A tyrosine stands out from a short helix of the target, zebrafish Ly6/PLAUR domain-containing protein 6. It belongs to a site on the UPAR/Ly6 domain that also takes in loops bearing both hydrophobic and charged side chains. Facing it is a minibinder of 70 residues.

Target sequence: FKCFTCEDAPDNYECNRWAPDLYCPRESRYCYTHHKMSWDGNTVSVTKRCVPLEDCLQTGCSDIDHEGNRVCTACCEGNICNLPLPRNETDAIFS

Starting binder: QSYLEGMSEEELEEYIEFVVDKYGRTDERRFFDYLERLARSPSEFYRDLYRRIIERWIERRDEERRRRLQ

Modelled complex:
């Protein structure tokens, strides 16, 4: 299976436009998305990876500083399932 | 988008090829924005459509890359 992958992309398009070239390692079973947002909801950083189960045990949103910036993380099972960004607790889930 | 649900499988296949050929090559930002909307849909029909469109787009890209290397 494949996942979208990128490191510190400035938005979802810049992350996804390089659509996956390689299959994930056998030890990775999930697609992972880390979405860092500013207090006003604008995307600051996007990171996507192939990951094993242990990296998916703490999906959800959390505040990263006292300025209202936050991170949402999500995992999904399925080929190229991690195109959309998690934005809130409703979509920052393990699916 | 409701008219897509009324399409036959053959019509959907033609629609997928059209989207990949037109938008997936000429306006990639708008193409990926559209795919994100499909992927977020509560409807399984539209999430499945997303998968079919992106898989076809990747397949076409990989075919093009192989031709360049040969």
């Amino acid at each position: 299976f494949k996942c979208f992958t990128c490191e510190d992309a400035p938005d979802n398009y810049e992350c996804n436009r390089w659509a996956p070239d390689l299959y994930c390692p056998r030890e990775s079973r999930y697609c992972y998305t880390h979405h860092k947002m500013s207090w006003d909801g604008n995307t600051v950083s996007v990171t996507k990876r192939c990951v094993p189960l242990e990296d998916c045990l703490q999906t959800g949103c959390s505040d990263i500083d006292h300025e209202g910036n936050r991170v949402c993380t999500a995992c999904c099972e399925g080929n190229i399932c991690n195109l959309p960004l998690p934005r809130n607790e409703t979509d920052a889930i393990f699916s | 988008q409701s008219y897509l649900e009324g399409m036959s499988e053959e019509e959907l296949e033609e629609y997928i090829e059209f989207v990949v050929d037109k938008y997936g090559r000429t306006d990639e930002r708008r193409f990926f924005d559209y795919l994100e909307r499909l992927a977020r849909s509560p409807s399984e029909f539209y999430r499945d459509l997303y998968r079919r469109i992106i898989e076809r787009w990747i397949e076409r890209r990989d075919e093009e890359r192989r031709r360049r290397l040969q």

Every structure and every effect on binding described here is computed, not measured.

The binder meets the target with two helices. From helix 3, Phe32 lies against the target's Tyr13, Asn16, Arg17 and Leu83. From helix 4, Ile54 touches the target's Phe4 and Ile80, while Arg61 and Arg65 pair with its Asp21. Each round makes mutations in the template, meaning the best binder so far.

Q: Round 1 changes Arg29 to Lys, Glu55 to Ile and Arg61 to Ile. What happens to binding?

A: The result is a predicted loss, so the template stays. Arg29 and Arg61 form salt bridges with the target's Asp11 and Asp21, respectively. Lysine keeps its charge, but isoleucine cannot pair with an aspartate. That is a plausible cost, though the mutant cannot be placed reliably enough to check.

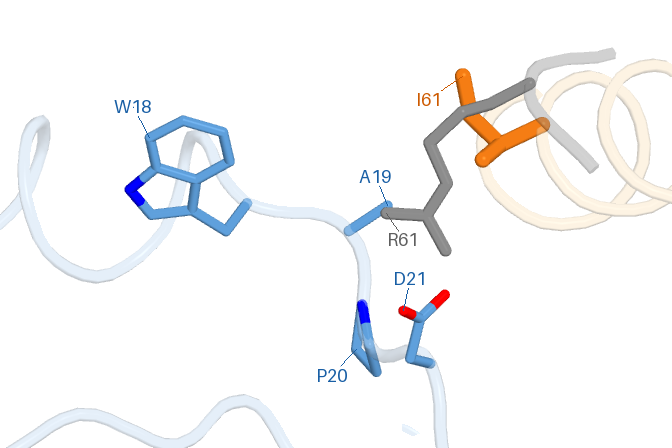
Arg61 to Ile near the target's Ala19 and Asp21, with the old side chain gray, the new one orange and target residues blue. The close-ups each come from a single predicted structure, whose polar contacts are dashed; the text follows the consensus of the predictions, so the two can differ.

Q: What follows in round 2 from Arg51 to Gln, Trp57 to Tyr and Asp62 to Arg?

A: Predicted binding is about the same, and nothing is kept. Gln51 hydrogen-bonds to the target's Asn79, which arginine only grazes, and Tyr57 rests on its Ala19 as tryptophan does. Arg62 turns a like-charge encounter with the target's Asp21 into a salt bridge. However, it sits near the target's positive Lys2, and Arg61 loses its own bridge, so the effects may cancel.

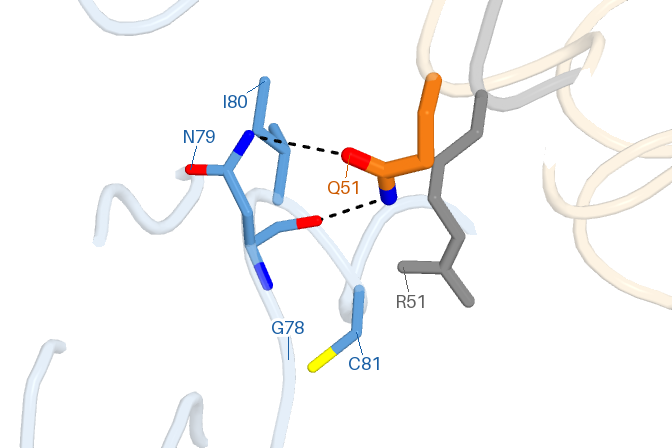
Arg51 to Gln beside the target's Asn79 and Ile80.

Q: Round 3 tries Arg29 to Met, Ile58 to Tyr and Asp62 to Glu. How does it fare?

A: It is predicted to weaken binding and is dropped. No dependable pose emerges, so the reasons are inferred. Methionine cannot keep the salt bridge to the target's Asp11, tyrosine may crowd its Ala19, and glutamate retains a negative charge at a position close to its Asp21.

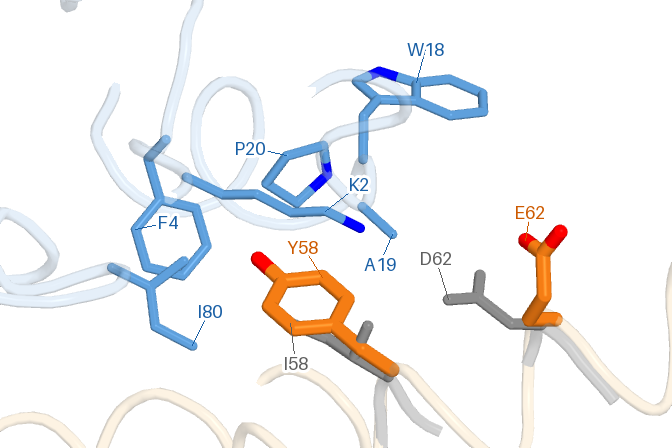
Ile58 to Tyr and Asp62 to Glu, with the target's Lys2, Ala19, Pro20 and Ile80.

Q: What about Leu35 to Met, Arg40 to Leu and Arg51 to Glu in round 4?

A: This is a predicted gain, and all three enter the template. Leu40 still touches the target's Pro84, giving up a salt bridge to its Asp91 but removing a positive charge beside its Arg87. Glu51 hydrogen-bonds to the target's Asn79 and lies against its Ile80, while Met35 largely withdraws from its Leu83. Elsewhere, the binder's Glu28 and Glu55 gain bridges to the target's Arg17 and Lys2. Better charge matching may be responsible, but no single mutation can take the credit.

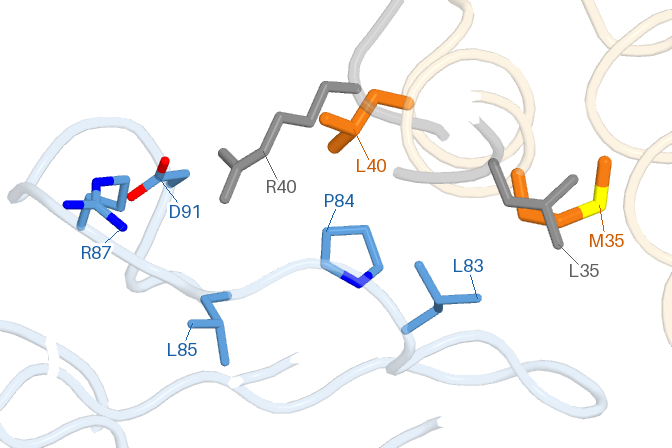
Arg40 to Leu and Leu35 to Met, with the target's Leu83, Pro84, Arg87 and Asp91.

Q: Round 5 brings Glu36 to Lys, Tyr50 to Leu and Ile58 to Trp. Which way does binding move?

A: The predicted effect is strongly negative, and the template stands. The mutant has no trustworthy pose. In the template, Tyr50 hydrogen-bonds to the backbone of the target's Ile80, which a leucine side chain cannot do. Lys36 reverses a charge beside the target's Leu83 and Pro84, and tryptophan may be too bulky against its Ala19 and Pro20.

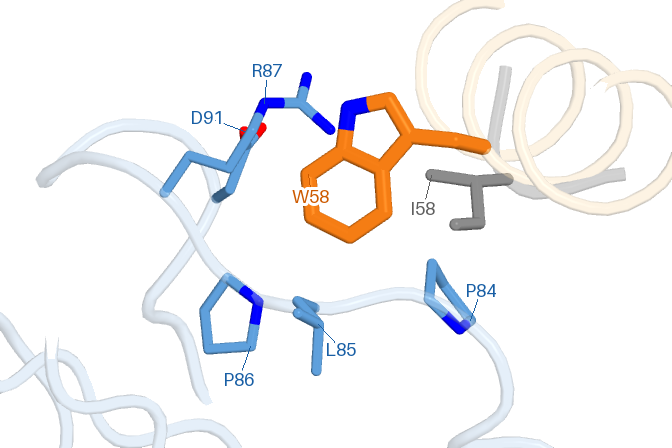
Ile58 to Trp, with the old binder laid onto the new pose and the target's Pro84, Leu85 and Arg87 drawn.

Q: What do Phe18 to Tyr, Met35 to Leu, Glu51 to Arg and Ile58 to Val do in round 6?

A: They leave predicted binding essentially level and are not carried forward. Leu35 recovers contact with the target's Leu83, while Arg51 lets go of its Asn79 and Ile80, perhaps an even trade. The smaller Val58 shifts from the target's Ala19 and Pro20 to its Ile80. Binder position 18 makes no lasting contact either way.

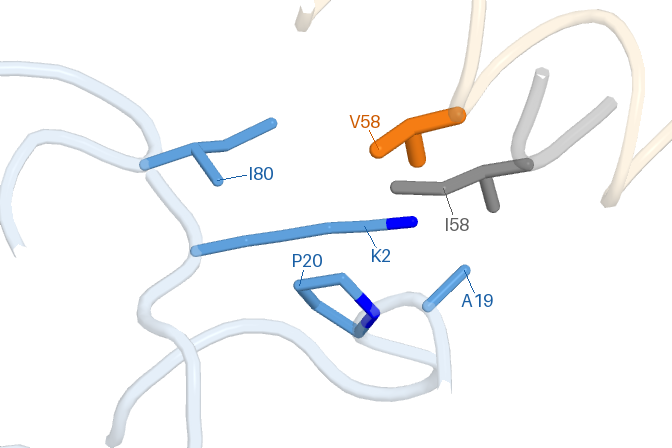
Ile58 to Val among the target's Lys2, Ala19, Pro20 and Ile80.

Q: Round 7 makes Val19 to Phe, Glu51 to Gln and Ile53 to Met. What would you expect?

A: No clear change is predicted, so the template is retained. Glutamine, like glutamate, hydrogen-bonds to the target's Asn79, and it also reaches that residue's backbone. This suggests that binder position 51 does not need a negative charge. The other mutated positions stay off the interface.

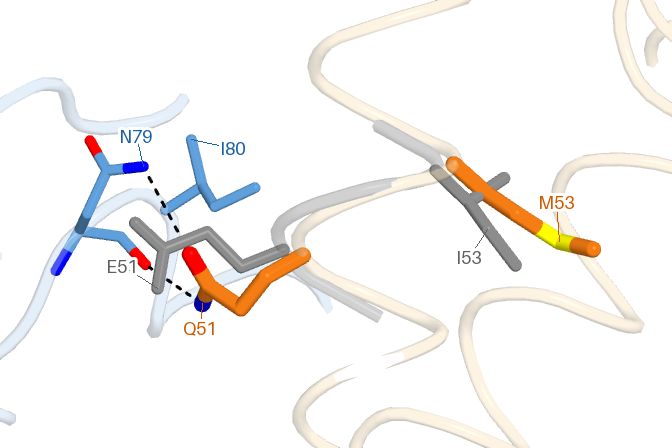
Glu51 to Gln and Ile53 to Met, with the target's Asn79 and Ile80.

Q: And round 8, with Val19 to Phe, Asp48 to Asn, Glu51 to Gln and Trp57 to Tyr?

A: The predicted effect is neutral, and none is adopted. Gln51 again engages the target's Asn79, and either ring at position 57 covers its Ala19. The binder's Arg61 exchanges its bridge to the target's Asp21 for a hydrogen bond to the target's backbone at Arg17. Phe19 and Asn48 find no steady partner across the interface.

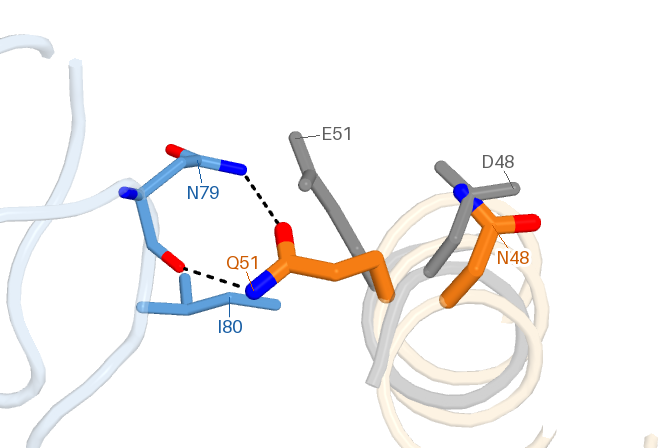
Glu51 to Gln and Asp48 to Asn, with the target's Asn79 and Ile80.

Q: Round 9 changes Arg29 to Asp, Glu36 to Met and Leu40 to Tyr, all on helix 3. What results?

A: A large loss is predicted, and the set is discarded. The original residues lie along the target's Tyr13, Leu83 and Pro84, whereas the mutant's placement is uncertain. Asp29 may be repelled by the target's Asp11, and the other replacements may fit poorly around its Pro84.

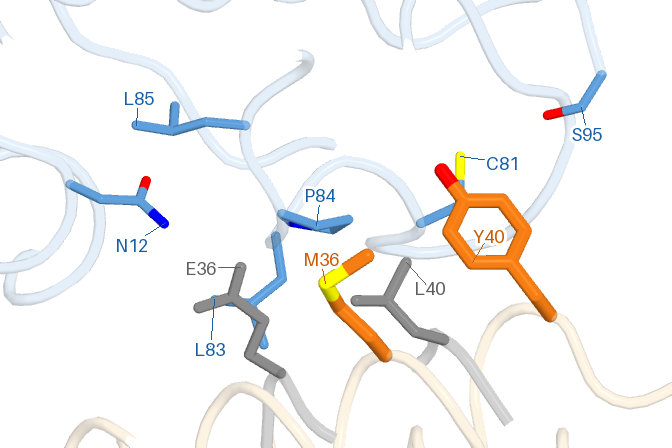
Glu36 to Met and Leu40 to Tyr, with the target's Asn12, Leu83, Pro84 and Leu85.

Q: How does the binder respond in round 10 to Phe18 to Tyr, Met35 to Gln and Glu51 to Gln?

A: These are predicted to weaken binding and are left behind. Gln35, like methionine, only brushes the target's Leu83, and Gln51 bonds to its Asn79 through the backbone alone. The binder's Glu28 loses its polar links to the target's Tyr13 and Arg17. Since Tyr18 and Gln51 appear in neutral rounds, suspicion falls on polar Gln35 near a hydrophobic patch, though it is not tested alone.

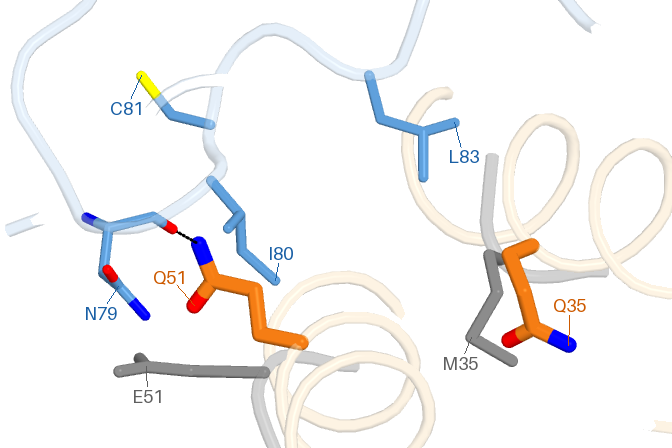
Glu51 to Gln and Met35 to Gln, with the target's Asn79, Ile80 and Leu83.

Q: Round 11 combines Glu51 to Gln, Trp57 to Tyr and Asp62 to Arg. What is the effect?

A: There is a slight predicted gain, and this becomes the template. Gln51 bonds to both side chain and backbone of the target's Asn79, and Tyr57 stays on its Ala19. Arg62 replaces repulsion at the target's Asp21 with a salt bridge and a backbone hydrogen bond, but Arg61 loses its bridge, which may limit the benefit. The same residues make no clear difference in round 2, on another template.

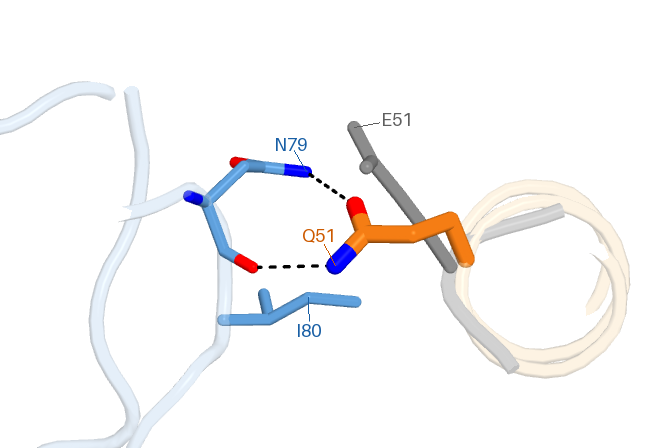
Glu51 to Gln beside the target's Asn79 and Ile80.

Q: What comes of Val19 to Phe, Asp33 to Glu, Asp48 to Asn and Ile53 to Met in round 12?

A: The predicted effect is positive, and the template takes all four. None steadily touches the target before or after, so direct contacts do not explain it. The binder's Phe32 and Arg61 do pick up contact with the target's Leu83 and Trp18, respectively, possibly through a small adjustment of the helices.

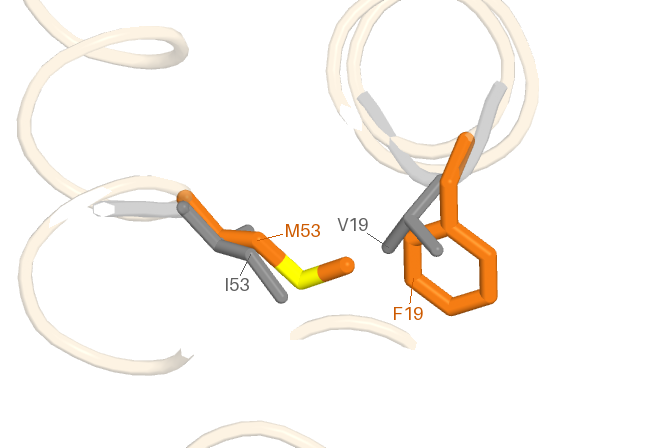
Val19 to Phe and Ile53 to Met, with no target residue close enough to draw.

Q: Round 13 tries Met35 to Leu, Gln51 to Arg, Arg62 to Asp and Leu69 to Ala. Where does that lead?

A: It leads to a large predicted loss, so the template holds. Arg51 abandons the target's Asn79 and Ile80, and Asp62 again sets a negative charge against its Asp21. The bridges from binder Glu28 and Glu55 disappear too. Together these probably outweigh the return of Leu35 to the target's Leu83. Binder position 69 remains out of contact.

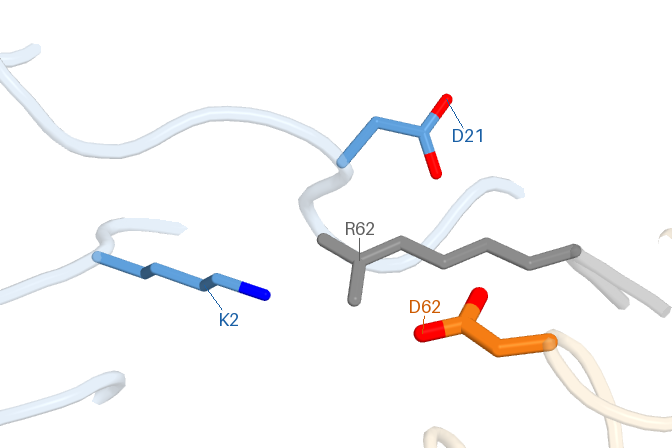
Arg62 to Asp near the target's Lys2 and Asp21.

Q: What happens in round 14 with Glu36 to Tyr, Gln51 to Ile and Arg61 to Trp?

A: Binding is predicted to weaken sharply, and the mutations are rejected. The mutant settles into no convincing pose. An isoleucine side chain cannot hydrogen-bond to the target's Asn79, and bulky rings may not fit where Glu36 meets the target's Pro84 or where Arg61 meets its Arg17 and Trp18.

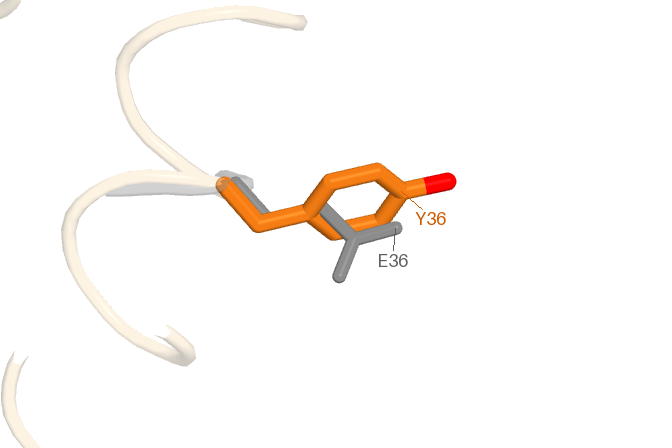
Glu36 to Tyr, with the old binder laid onto the new pose and no target residue near enough to draw.

Q: Round 15 makes Glu28 to Val, Gln51 to Tyr and Ile58 to Glu. How does it compare?

A: The predicted loss is large, and the template is unchanged. With the new pose in doubt, only the old contacts offer clues. Valine cannot reproduce the bonds from Glu28 to the target's Tyr13 and Arg17, tyrosine may be too large beside its Asn79, and Glu58 would press a charge against its nonpolar Ala19 and Pro20.

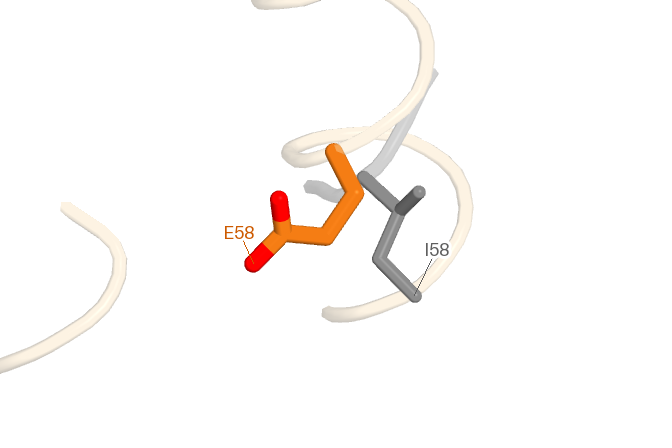
Ile58 to Glu, with the old binder laid onto the new pose and no target residue within drawing range.

The best design overall comes from round 12 and carries the mutations kept in rounds 4, 11 and 12. It is predicted to bind far better than the start, with moderate confidence in the modelled interface.

Final binder: QSYLEGMSEEELEEYIEFFVDKYGRTDERRFFEYMERLALSPSEFYRNLYQRMIERYIERRREERRRRLQ

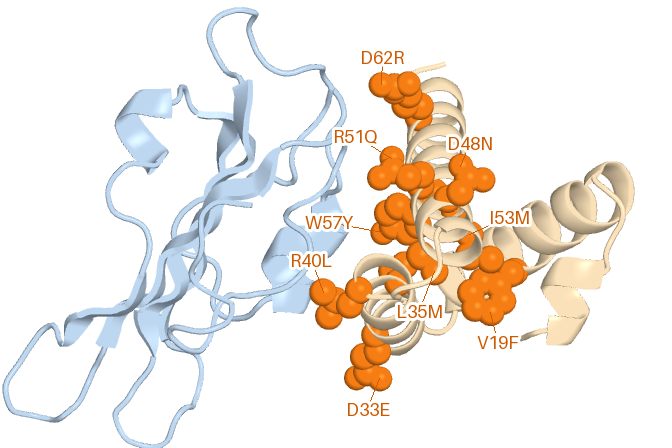
The whole final complex, with the target pale blue, the binder pale orange and side chains that differ from the start as orange spheres.

What, then, does this target want? Because mutations come in groups, the preferences at individual positions are inferences. On helix 3, the predictions favor an aromatic Phe32 against the target's Tyr13 and Leu83, with acidic Glu28 facing its Arg17 and basic Arg29 facing its Asp11. Glu36 and a nonpolar Leu40 cover the target's Pro84.

On helix 4, they favor Tyr50 bonded to the target's backbone at Ile80, and glutamine or glutamate at position 51 for its Asn79. Compact hydrophobic side chains at 54 and 58, with a ring at 57, cover the target's Phe4, Ile80, Ala19 and Pro20. Glu55 answers the target's Lys2, and arginines at 61, 62 and 65 line its stretch from Arg17 to Asp21. Positions outside the interface also deserve attention.

The predictions disfavor combinations that strip the charge from binder positions 28, 29 or 61, replace Glu36, make position 35 polar, or put a large ring or an acid at 58. They lean toward modestly sized hydrophobic contacts, bordered by hydrogen bonds and complementary charges.